Student: The target is a CobW C-terminal domain-containing protein from Paenibacillus selenitireducens: MSHRTVRLSSNPVLERNPVRSEPSVIPSHTRLRTLCLPCPSNGSITRVQVEHFIMQWSNQLIRAKGDIKFAAHQETQLMQFAGKRIYWEKTRADTDDSYIVLIGLDMDIDLIKQSWARLLPSP

The starting design is a 69-residue minibinder: SIRERLDKFDFNPSPTEDGVSVDLSPVDKDGIRVYLEVPKNSDDSRVLVYDKNGNLIKVYKSLEEYLEQ

Predicted complex (target, then binder):
Amino acid sequence: MSHRTVRLSSNPVLERNPVRSEPSVIPSHTRLRTLCLPCPSNGSITRVQVEHFIMQWSNQLIRAKGDIKFAAHQETQLMQFAGKRIYWEKTRADTDDSYIVLIGLDMDIDLIKQSWARLLPSP
Amino acid sequence: SIRERLDKFDFNPSPTEDGVSVDLSPVDKDGIRVYLEVPKNSDDSRVLVYDKNGNLIKVYKSLEEYLEQ
């Protein structure tokens, strides 16, 4: 049920025994990662900024998808990344929160989050 | 490969208060519901499997673990 991972003063007791020794053959084992990035719906992020961000990390991404509300015209657009290309569609979904979900291999989670955070807030 | 399987995935996320929930439920498995839960600003995720009555019957520690079954 509650499965939240807490990173403060990490205590692996609850995480069971971590893989201590060298991971073996397909060692990374958790090479496939997912990351949810919250996106402000107040229009501080532009479509071009999203495109540049996704392409900056495209070598680490397999899929990405997000519903992003832009302040201009209160329009929500669906962004999808697949096959190394970005696609945009108008969506009828009216969501209170914008988001982007990333799925990729060997993603540098910390750098991706830092890169995203620098887009927030933009003028 | 994992990439090939992900290319066939119907990737349909929905926002939640704590992040995103992605419905992975198979269409032909007797009311089984499968969700990938991805917390905000986190790469900590799990795949939750529920039976038709809403009982949690399986938890995978990652999408990769779920796909490797």
């Amino acid at each position: 049920m509650s499965h939240r991972t807490v990173r403060l003063s990490s205590n692996p007791v609850l995480e069971r025994n971590p893989v201590r020794s060298e991971p073996s053959v397909i060692p990374s084992h958790t090479r496939l990662r997912t990351l949810c990035l919250p996106c402000p719906s107040n229009g501080s992020i532009t479509r071009v900024q999203v495109e540049h961000f996704i392409m900056q990390w495209s070598n680490q991404l397999i899929r990405a998808k997000g519903d992003i509300k832009f302040a201009a015209h209160q329009e929500t657009q669906l962004m999808q990344f697949a096959g190394k290309r970005i696609y945009w569609e108008k969506t009828r979904a009216d969501t209170d929160d914008s988001y982007i979900v990333l799925i990729g291999l060997d993603m540098d989670i910390d750098l991706i989050k830092q890169s995203w955070a620098r887009l927030l807030p933009s003028p | 490969s994992i990439r090939e399987r992900l290319d066939k995935f119907d990737f349909n996320p929905s926002p939640t208060e704590d992040g995103v929930s992605v419905d992975l439920s198979p269409v032909d498995k007797d009311g089984i519901r499968v969700y990938l839960e991805v917390p905000k600003n986190s790469d900590d995720s799990r795949v939750l499997v529920y039976d038709k009555n809403g009982n949690l019957i399986k938890v995978y520690k990652s999408l990769e673990e779920y796909l490797e079954q």

Where do they meet?

Tutor: Mostly on the target's strands. The binder's helices bring Leu6 and Leu63 against target Leu32, and a loop lays Phe11 beside target Val101 and Ile103. Binder Val20, Val38 and Asn41 gather around target Cys36, while binder Asp43 forms a salt bridge with target Arg33. All the structures and outcomes here are computed predictions, not measurements.

Student: What does the edit E64Q do, in the binder's second helix?

Tutor: Predicted affinity is higher. Glu64 already rests against target Leu32 and hydrogen bonds to its backbone. In a shifted pose, Gln64 also bonds to the backbone of target His29 and Arg31 and touches Thr30. An amide can both donate and accept hydrogen bonds, which may suit this stretch of backbone. This candidate becomes the incumbent, the design on which further edits are made.

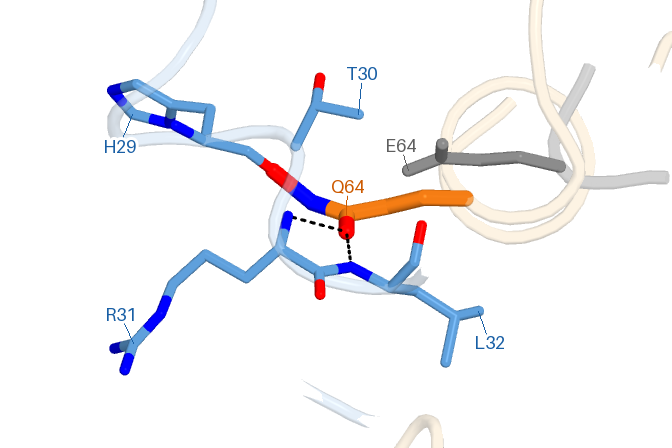
E64Q, with the old side chain gray, the new one orange, and target His29, Thr30, Arg31 and Leu32 blue. Here and below, any dashes link polar atoms that lie close in one sampled model; the description keeps to bonds found in a majority of the models.

Student: What about E17D, D18V and E68I?

Tutor: That candidate is a far poorer predicted binder. Loop positions 17 and 18 have no steady target contact before or after, and Ile68 gives up a faint touch on target His29. The pose moves, and binder Asn41 loses its bond to target Lys113. The edited residues' own contacts don't explain so large a drop.

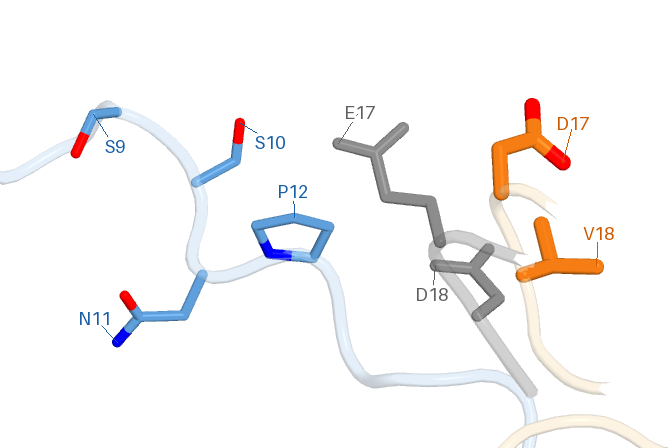
D18V and E17D, with target Ser9, Ser10, Asn11 and Pro12.

Student: And R3K, F11L, D43S and R46W?

Tutor: Binding is predicted to be weaker. Lys3 and Leu11 keep the main contacts of the residues they replace, but Ser43 loses both the salt bridge to target Arg33 and the contact with Ile109, and Trp46 leaves target Pro18. Binder Asn41 also comes away. Losing the charge pair is a plausible cause, though it isn't isolated.

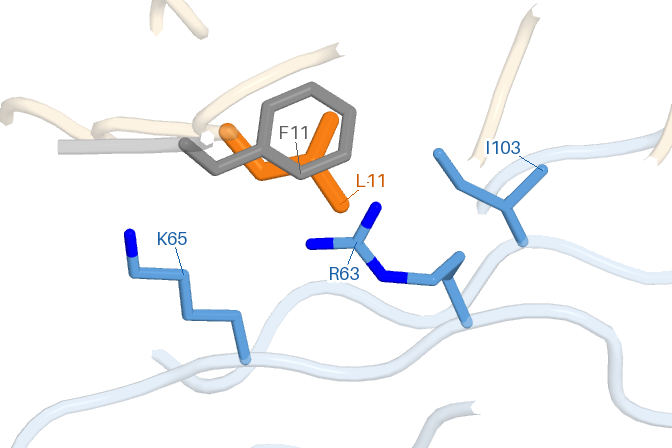
F11L, with target Arg63, Lys65 and Ile103.

Student: How do F9I, G19Y, V20L and S42Q fare?

Tutor: Predicted affinity is much lower. Leu20 still meets target Cys36, Tyr99 and Val101, but position 9 loses its backbone hydrogen bond to target Arg63, and positions 19 and 42 lose light contacts around target Cys36. Binder Asn41 loses its backbone pairing there too, so the larger side chains may crowd this region.

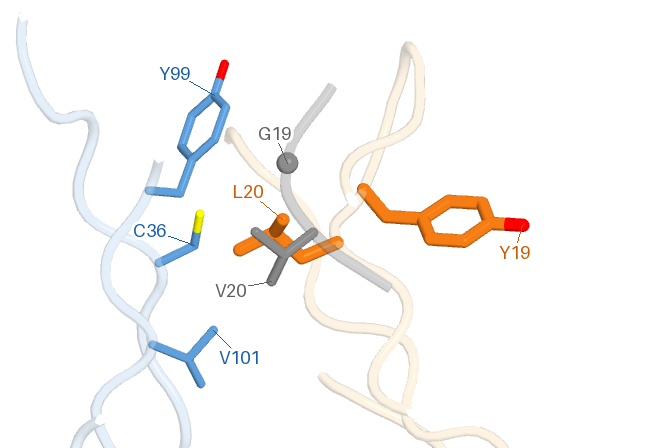
V20L and G19Y, with target Cys36, Tyr99 and Val101.

Student: What happens with R3V, S25T and V38I?

Tutor: The candidate is predicted to bind more tightly, and it becomes the incumbent. In the first helix, Val3 keeps the contact with target Ile62 while removing a positive charge near target Lys84. In the second strand, Ile38 offers a larger hydrophobic group to the same target residues, Thr34, Leu35 and Cys36. Either could help. Position 25 stays off the interface, and binder Asn12 gains a hydrogen bond to target Lys65.

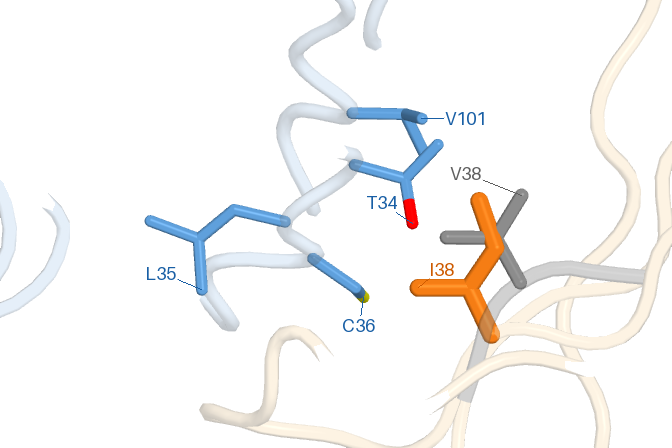
V38I, with target Thr34, Leu35, Cys36 and Val101.

Student: What does P39G do alone?

Tutor: It gives a poorer predicted binder. Proline and glycine both only graze target Cys36, and the shifted pose even adds a backbone bond from binder Ser42 to that residue. The contacts don't explain the loss, though glycine may loosen the binder's second strand.

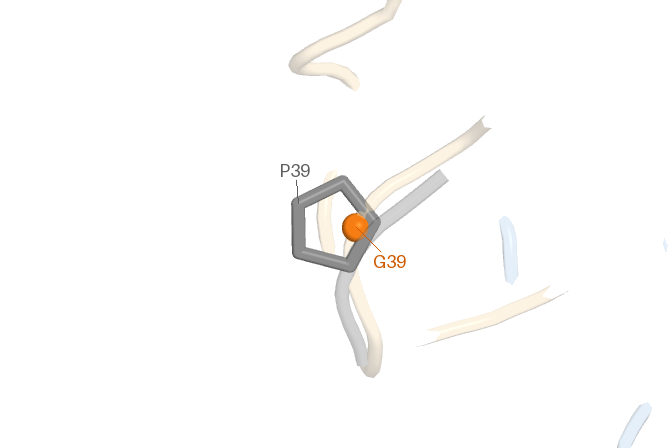
The binder's P39G edit in close-up.

Student: And F11Y, N55Y, K58Y and E68H?

Tutor: By the model, that candidate is far less likely to bind. Phe11 reaches target Ala64, Val101 and Ile103, whereas Tyr11 keeps only target Arg63 and Lys65. Binder Leu6 also loses its backbone bond to Arg63. The other edited positions have little or no target contact, so suspicion falls on position 11.

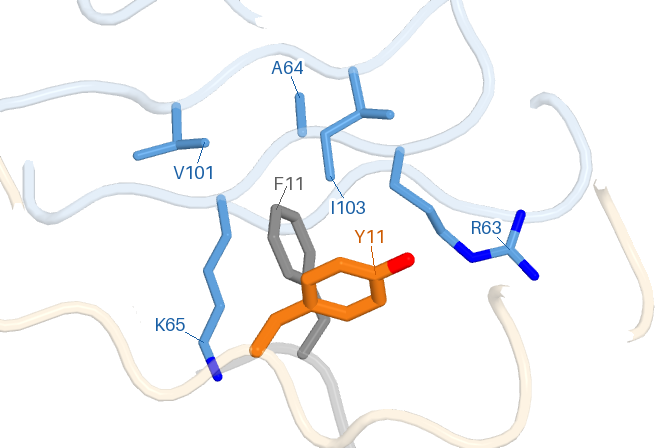
F11Y, with target Arg63, Ala64, Lys65, Val101 and Ile103.

Student: What about L6I, F11E, V20A and N41F?

Tutor: This is expected to be a much weaker binder. Glu11 retains just a trace of contact with target Lys65, and Ala20 no longer reaches target Val101. Ile6 adds target Ile103 but drops the bond to Arg63. Phe41 keeps its backbone bonds and adds target Leu37 and Trp116. Replacing the ring at 11 with a charge, beside a hydrophobic surface, may outweigh those gains.

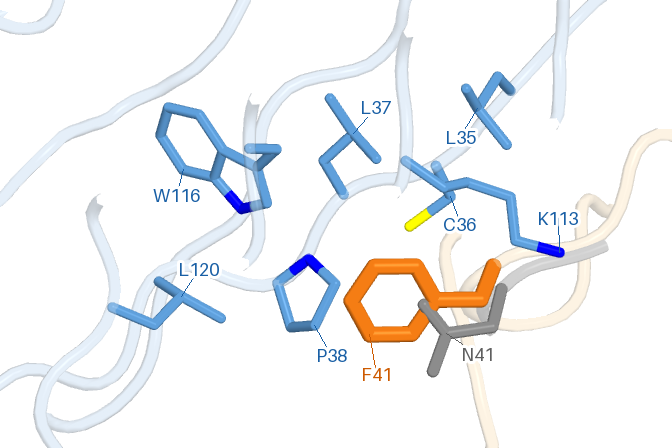
N41F, with the old binder laid onto the new pose, beside target Cys36, Leu37, Pro38, Lys113 and Trp116.

Student: How about V3R, V27P, P39G and V59E?

Tutor: Predicted affinity is lower. Arg3 still touches target Ile62 but returns a positive charge to the vicinity of target Lys84, and Gly39 repeats an edit that is unfavorable alone. Positions 27 and 59 have no steady target contact. The individual effects can't be separated.

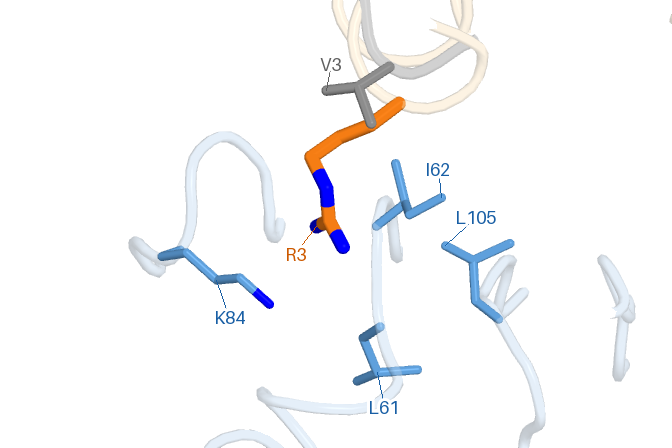
V3R, with target Leu61, Ile62, Lys84 and Leu105.

Student: What comes of L6E, D43E and N55D?

Tutor: The candidate is far less likely to bind, by the model, and cannot be placed reliably on the target. In the incumbent, Leu6 lies against target Leu32 and Ile62, Asp43 pairs with target Arg33, and Asn55 is off the interface. Glutamate preserves the charge at 43, so a charge at hydrophobic position 6 seems the likelier problem.

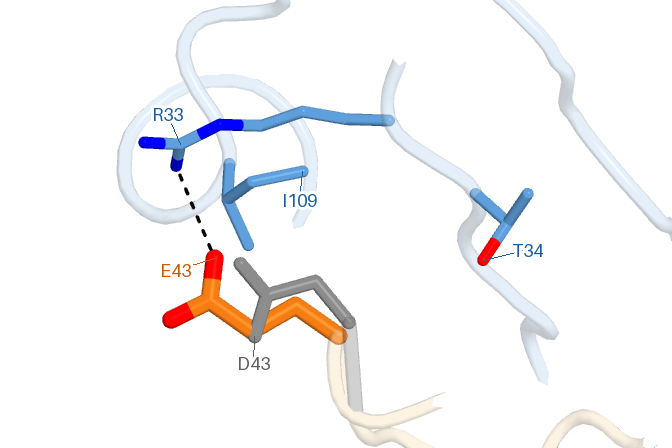
D43E, with target Arg33, Thr34 and Ile109.

Student: And F11Y by itself?

Tutor: It is predicted to bind much more weakly. Tyr11 keeps the backbone bond to target Lys65 and touches Ile103, but loses the rest of the phenylalanine's packing, and binder Leu6 again loses its bond to target Arg63. Here the added hydroxyl alone is responsible, probably because a polar group fits badly against this largely hydrophobic patch.

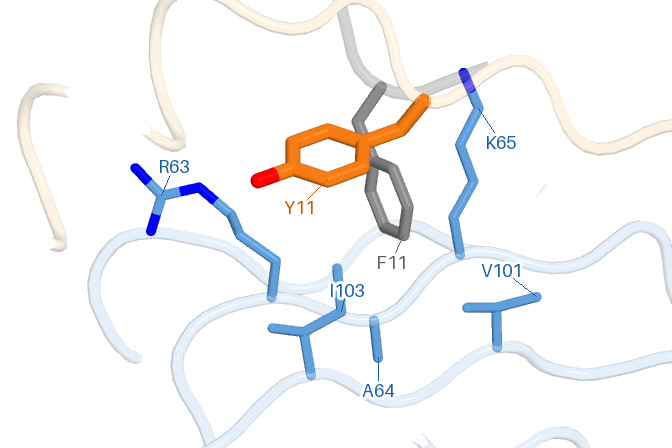
F11Y, beside target Arg63, Ala64, Lys65, Val101 and Ile103.

Student: What about F9Y, K29E, P39G and D44K?

Tutor: Together they give a better predicted binder, the new incumbent. Tyr9 turns a slight contact with target Arg63 into a backbone hydrogen bond. Binder Asp10 takes over from Phe11 at target Lys65, with a backbone bond and a salt bridge, and binder Ile38 reaches target Val101. Positions 29 and 44 have no steady target contact, and Gly39 still grazes target Cys36. The rearranged loop may explain the gain, and P39G is carried forward without evidence that it helps.

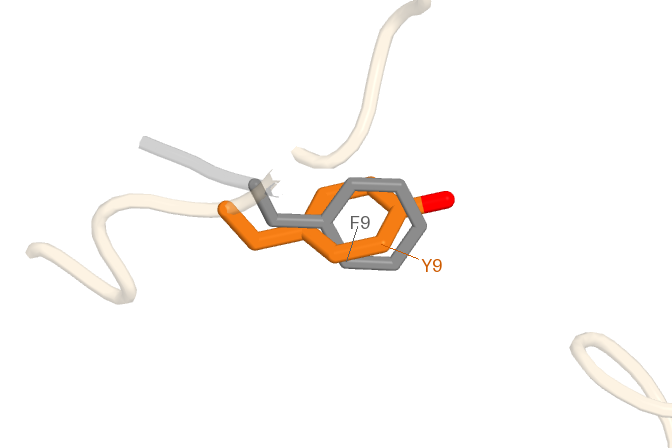
The binder's F9Y edit in close-up.

Student: How do S1D, D18G and V27P fare?

Tutor: Predicted affinity is far lower. None of these loop positions holds the target before or after, yet binder Asp10 loses its bonds to target Lys65. An indirect effect on loop shape is possible, but the contacts don't identify the edit responsible.

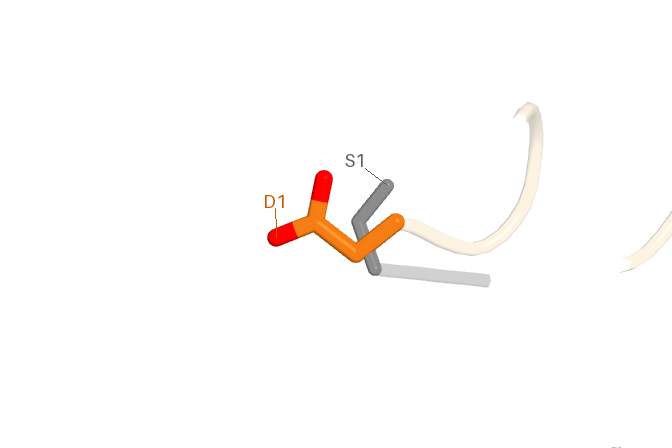
The binder's S1D edit in close-up.

Student: And P15D, V22I and Q64M?

Tutor: That is a much poorer predicted binder. Asp15 stays against target Tyr99, and Ile22 makes fuller contact with target Val101. Met64 lies along target Arg31 and Leu32 but cannot replace glutamine's hydrogen bond to the backbone. That loss may matter, particularly as binder Leu6 also slips off Leu32.

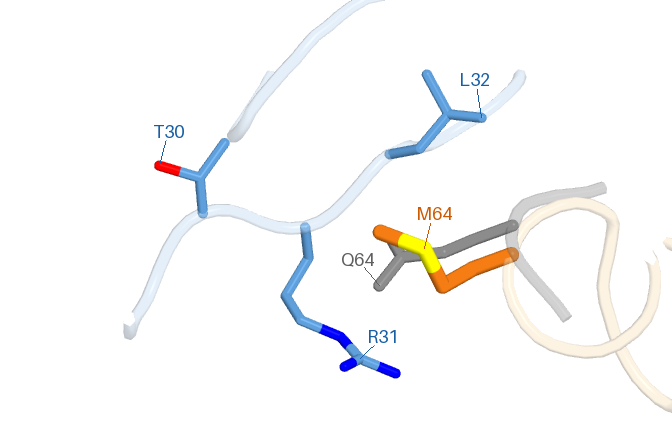
Q64M, with the old binder laid onto the new pose, beside target Thr30, Arg31 and Leu32.

Student: What happens with D10A, I38T, D43N and S45T?

Tutor: The candidate is expected to be a far weaker binder. Ala10 and Asn43 lose the salt bridges to target Lys65 and Arg33. The smaller, more polar Thr38 only brushes target Cys36, and Thr45 touches target Thr34 without serine's hydrogen bond. Every edit removes an interaction, so the cost may be shared.

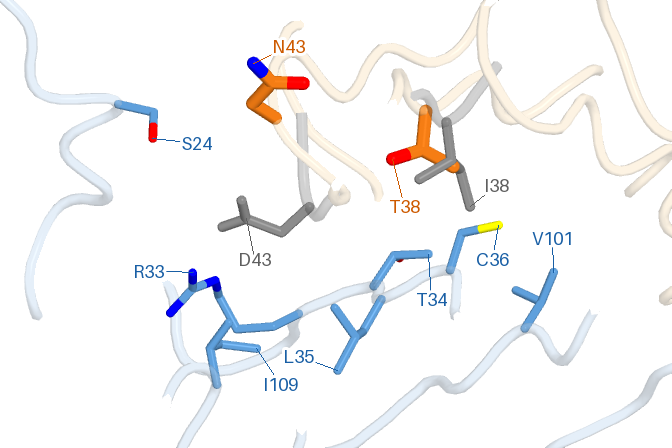
D43N and I38T, with target Arg33, Thr34, Leu35, Cys36, Val101 and Ile109.

Student: What does L67Y do, in the second helix?

Tutor: Binding is predicted to be much weaker. Tyr67 sits against target Leu32, which Leu67 hardly reaches, but binder Leu6 loses its own contact there. The bond from binder Tyr9 to target Arg63 and the salt bridge from binder Asp10 to target Lys65 go too. The bulky ring seems to gain its contact at the expense of more useful ones.

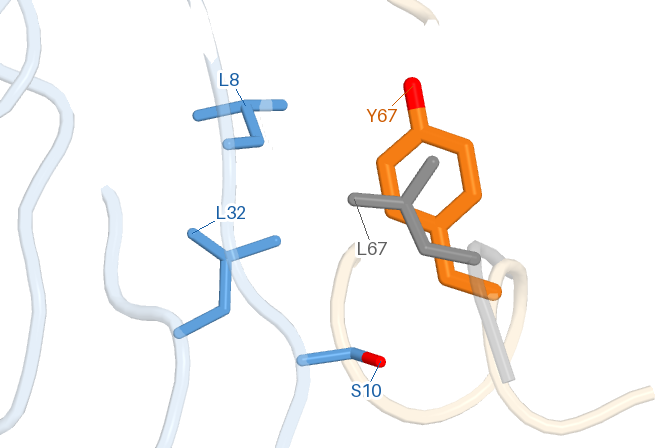
L67Y, with the old binder laid onto the new pose, beside target Leu8, Ser10 and Leu32.

Student: How about G19R, L63Q and L67A?

Tutor: By the model, binding is far less likely, and the arrangement is too uncertain to read new contacts from. In the incumbent, Leu63 covers target Leu32 and Thr34, while Gly19 and Leu67 make only marginal contact. Removing both leucines plausibly strips the second helix of its hydrophobic face, though Arg19 could contribute.

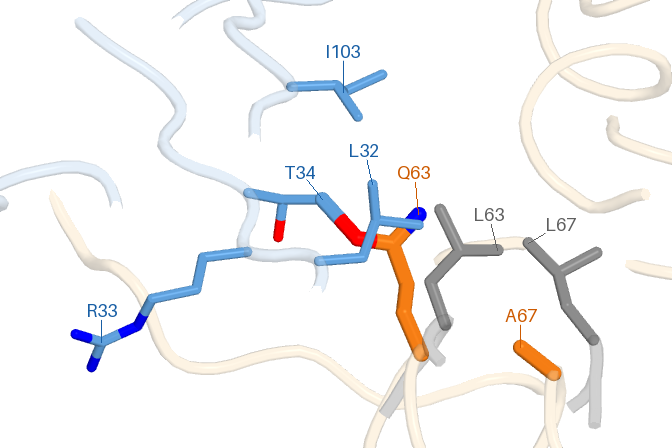
L63Q and L67A, with target Leu32, Arg33, Thr34 and Ile103.

Student: And L6Y, I38K, K40G and N41Q?

Tutor: This is a far poorer predicted binder, with no dependable placement on the target. The incumbent's Leu6 and Ile38 meet hydrophobic target residues such as Leu32 and Val101, where a bulky ring or a charge may fit badly. Its Lys40 touches target Tyr99 and its Asn41 pairs with target Cys36, so any of the edits could matter.

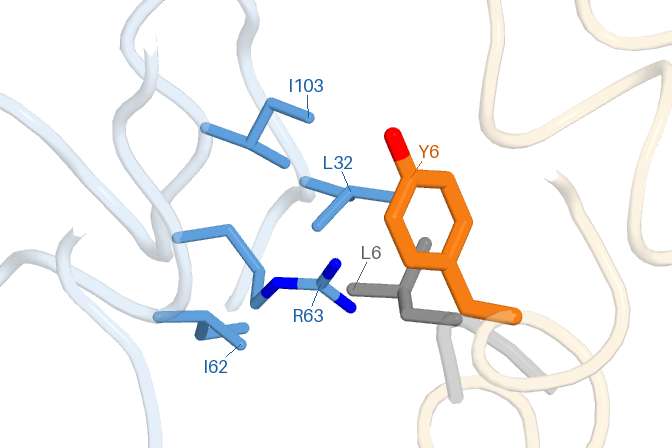
L6Y, with the variant laid onto the earlier design's pose, beside target Leu32, Ile62, Arg63 and Ile103.

Student: What does V59E do alone?

Tutor: Predicted affinity is much lower. Neither residue has a steady target contact, so the interface offers no explanation. Valine favors strands, and glutamate may unsettle the binder's fourth strand. The earlier candidate containing V59E falls less, which suggests that the cost depends on the surrounding sequence.

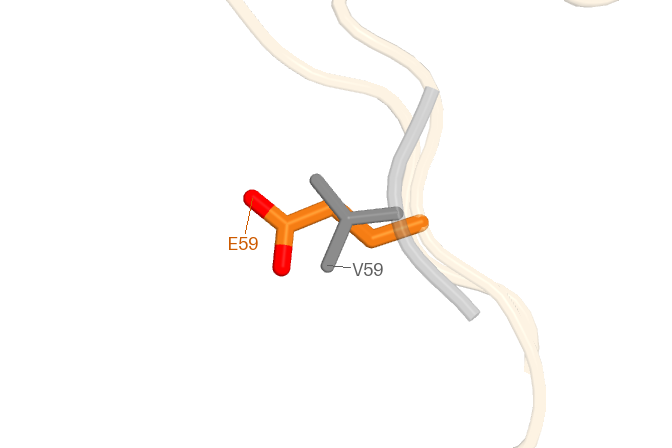
The binder's V59E edit in close-up.

Student: Which design is best overall?

Tutor: The incumbent carrying R3V, F9Y, S25T, K29E, V38I, P39G, D44K and E64Q. It is a far better predicted binder than the starting design, and its interface is modelled with confidence. Its sequence is: SIVERLDKYDFNPSPTEDGVSVDLTPVDEDGIRVYLEIGKNSDKSRVLVYDKNGNLIKVYKSLQEYLEQ

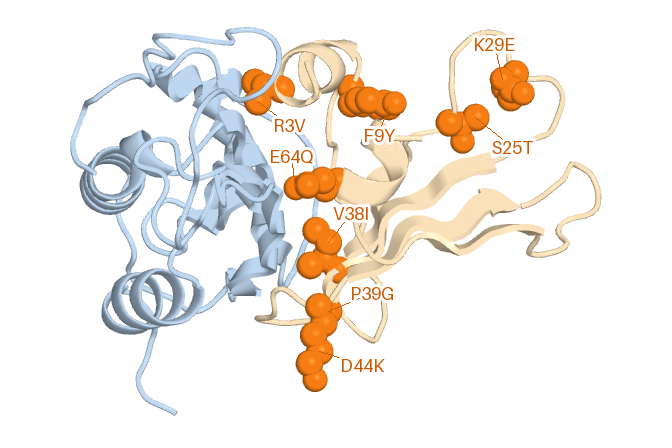
The final complex, with the target pale blue, the binder pale orange, and the side chains that differ from the start as orange spheres.

Student: So what does this target want from a binder?

Tutor: The predictions favor well-fitted hydrophobic side chains over the target's strands. The clearest case is phenylalanine at binder position 11, beside target Ile103, where even tyrosine is costly. Grouped edits also point to leucines at 6 and 63 against target Leu32, aliphatic residues at 20 and 38 near target Cys36 and Val101, and an uncharged residue at 3 near target Lys84.

Around that core, they favor glutamine at 64 to hydrogen bond with the target's backbone. With less certainty, they favor aspartates at 10 and 43 facing target Lys65 and Arg33, and a loop that keeps binder Asn41 paired with target Cys36.

They argue against polar or charged groups in the hydrophobic positions, tyrosine at 67, and glutamate at 59, even though that position lies off the interface.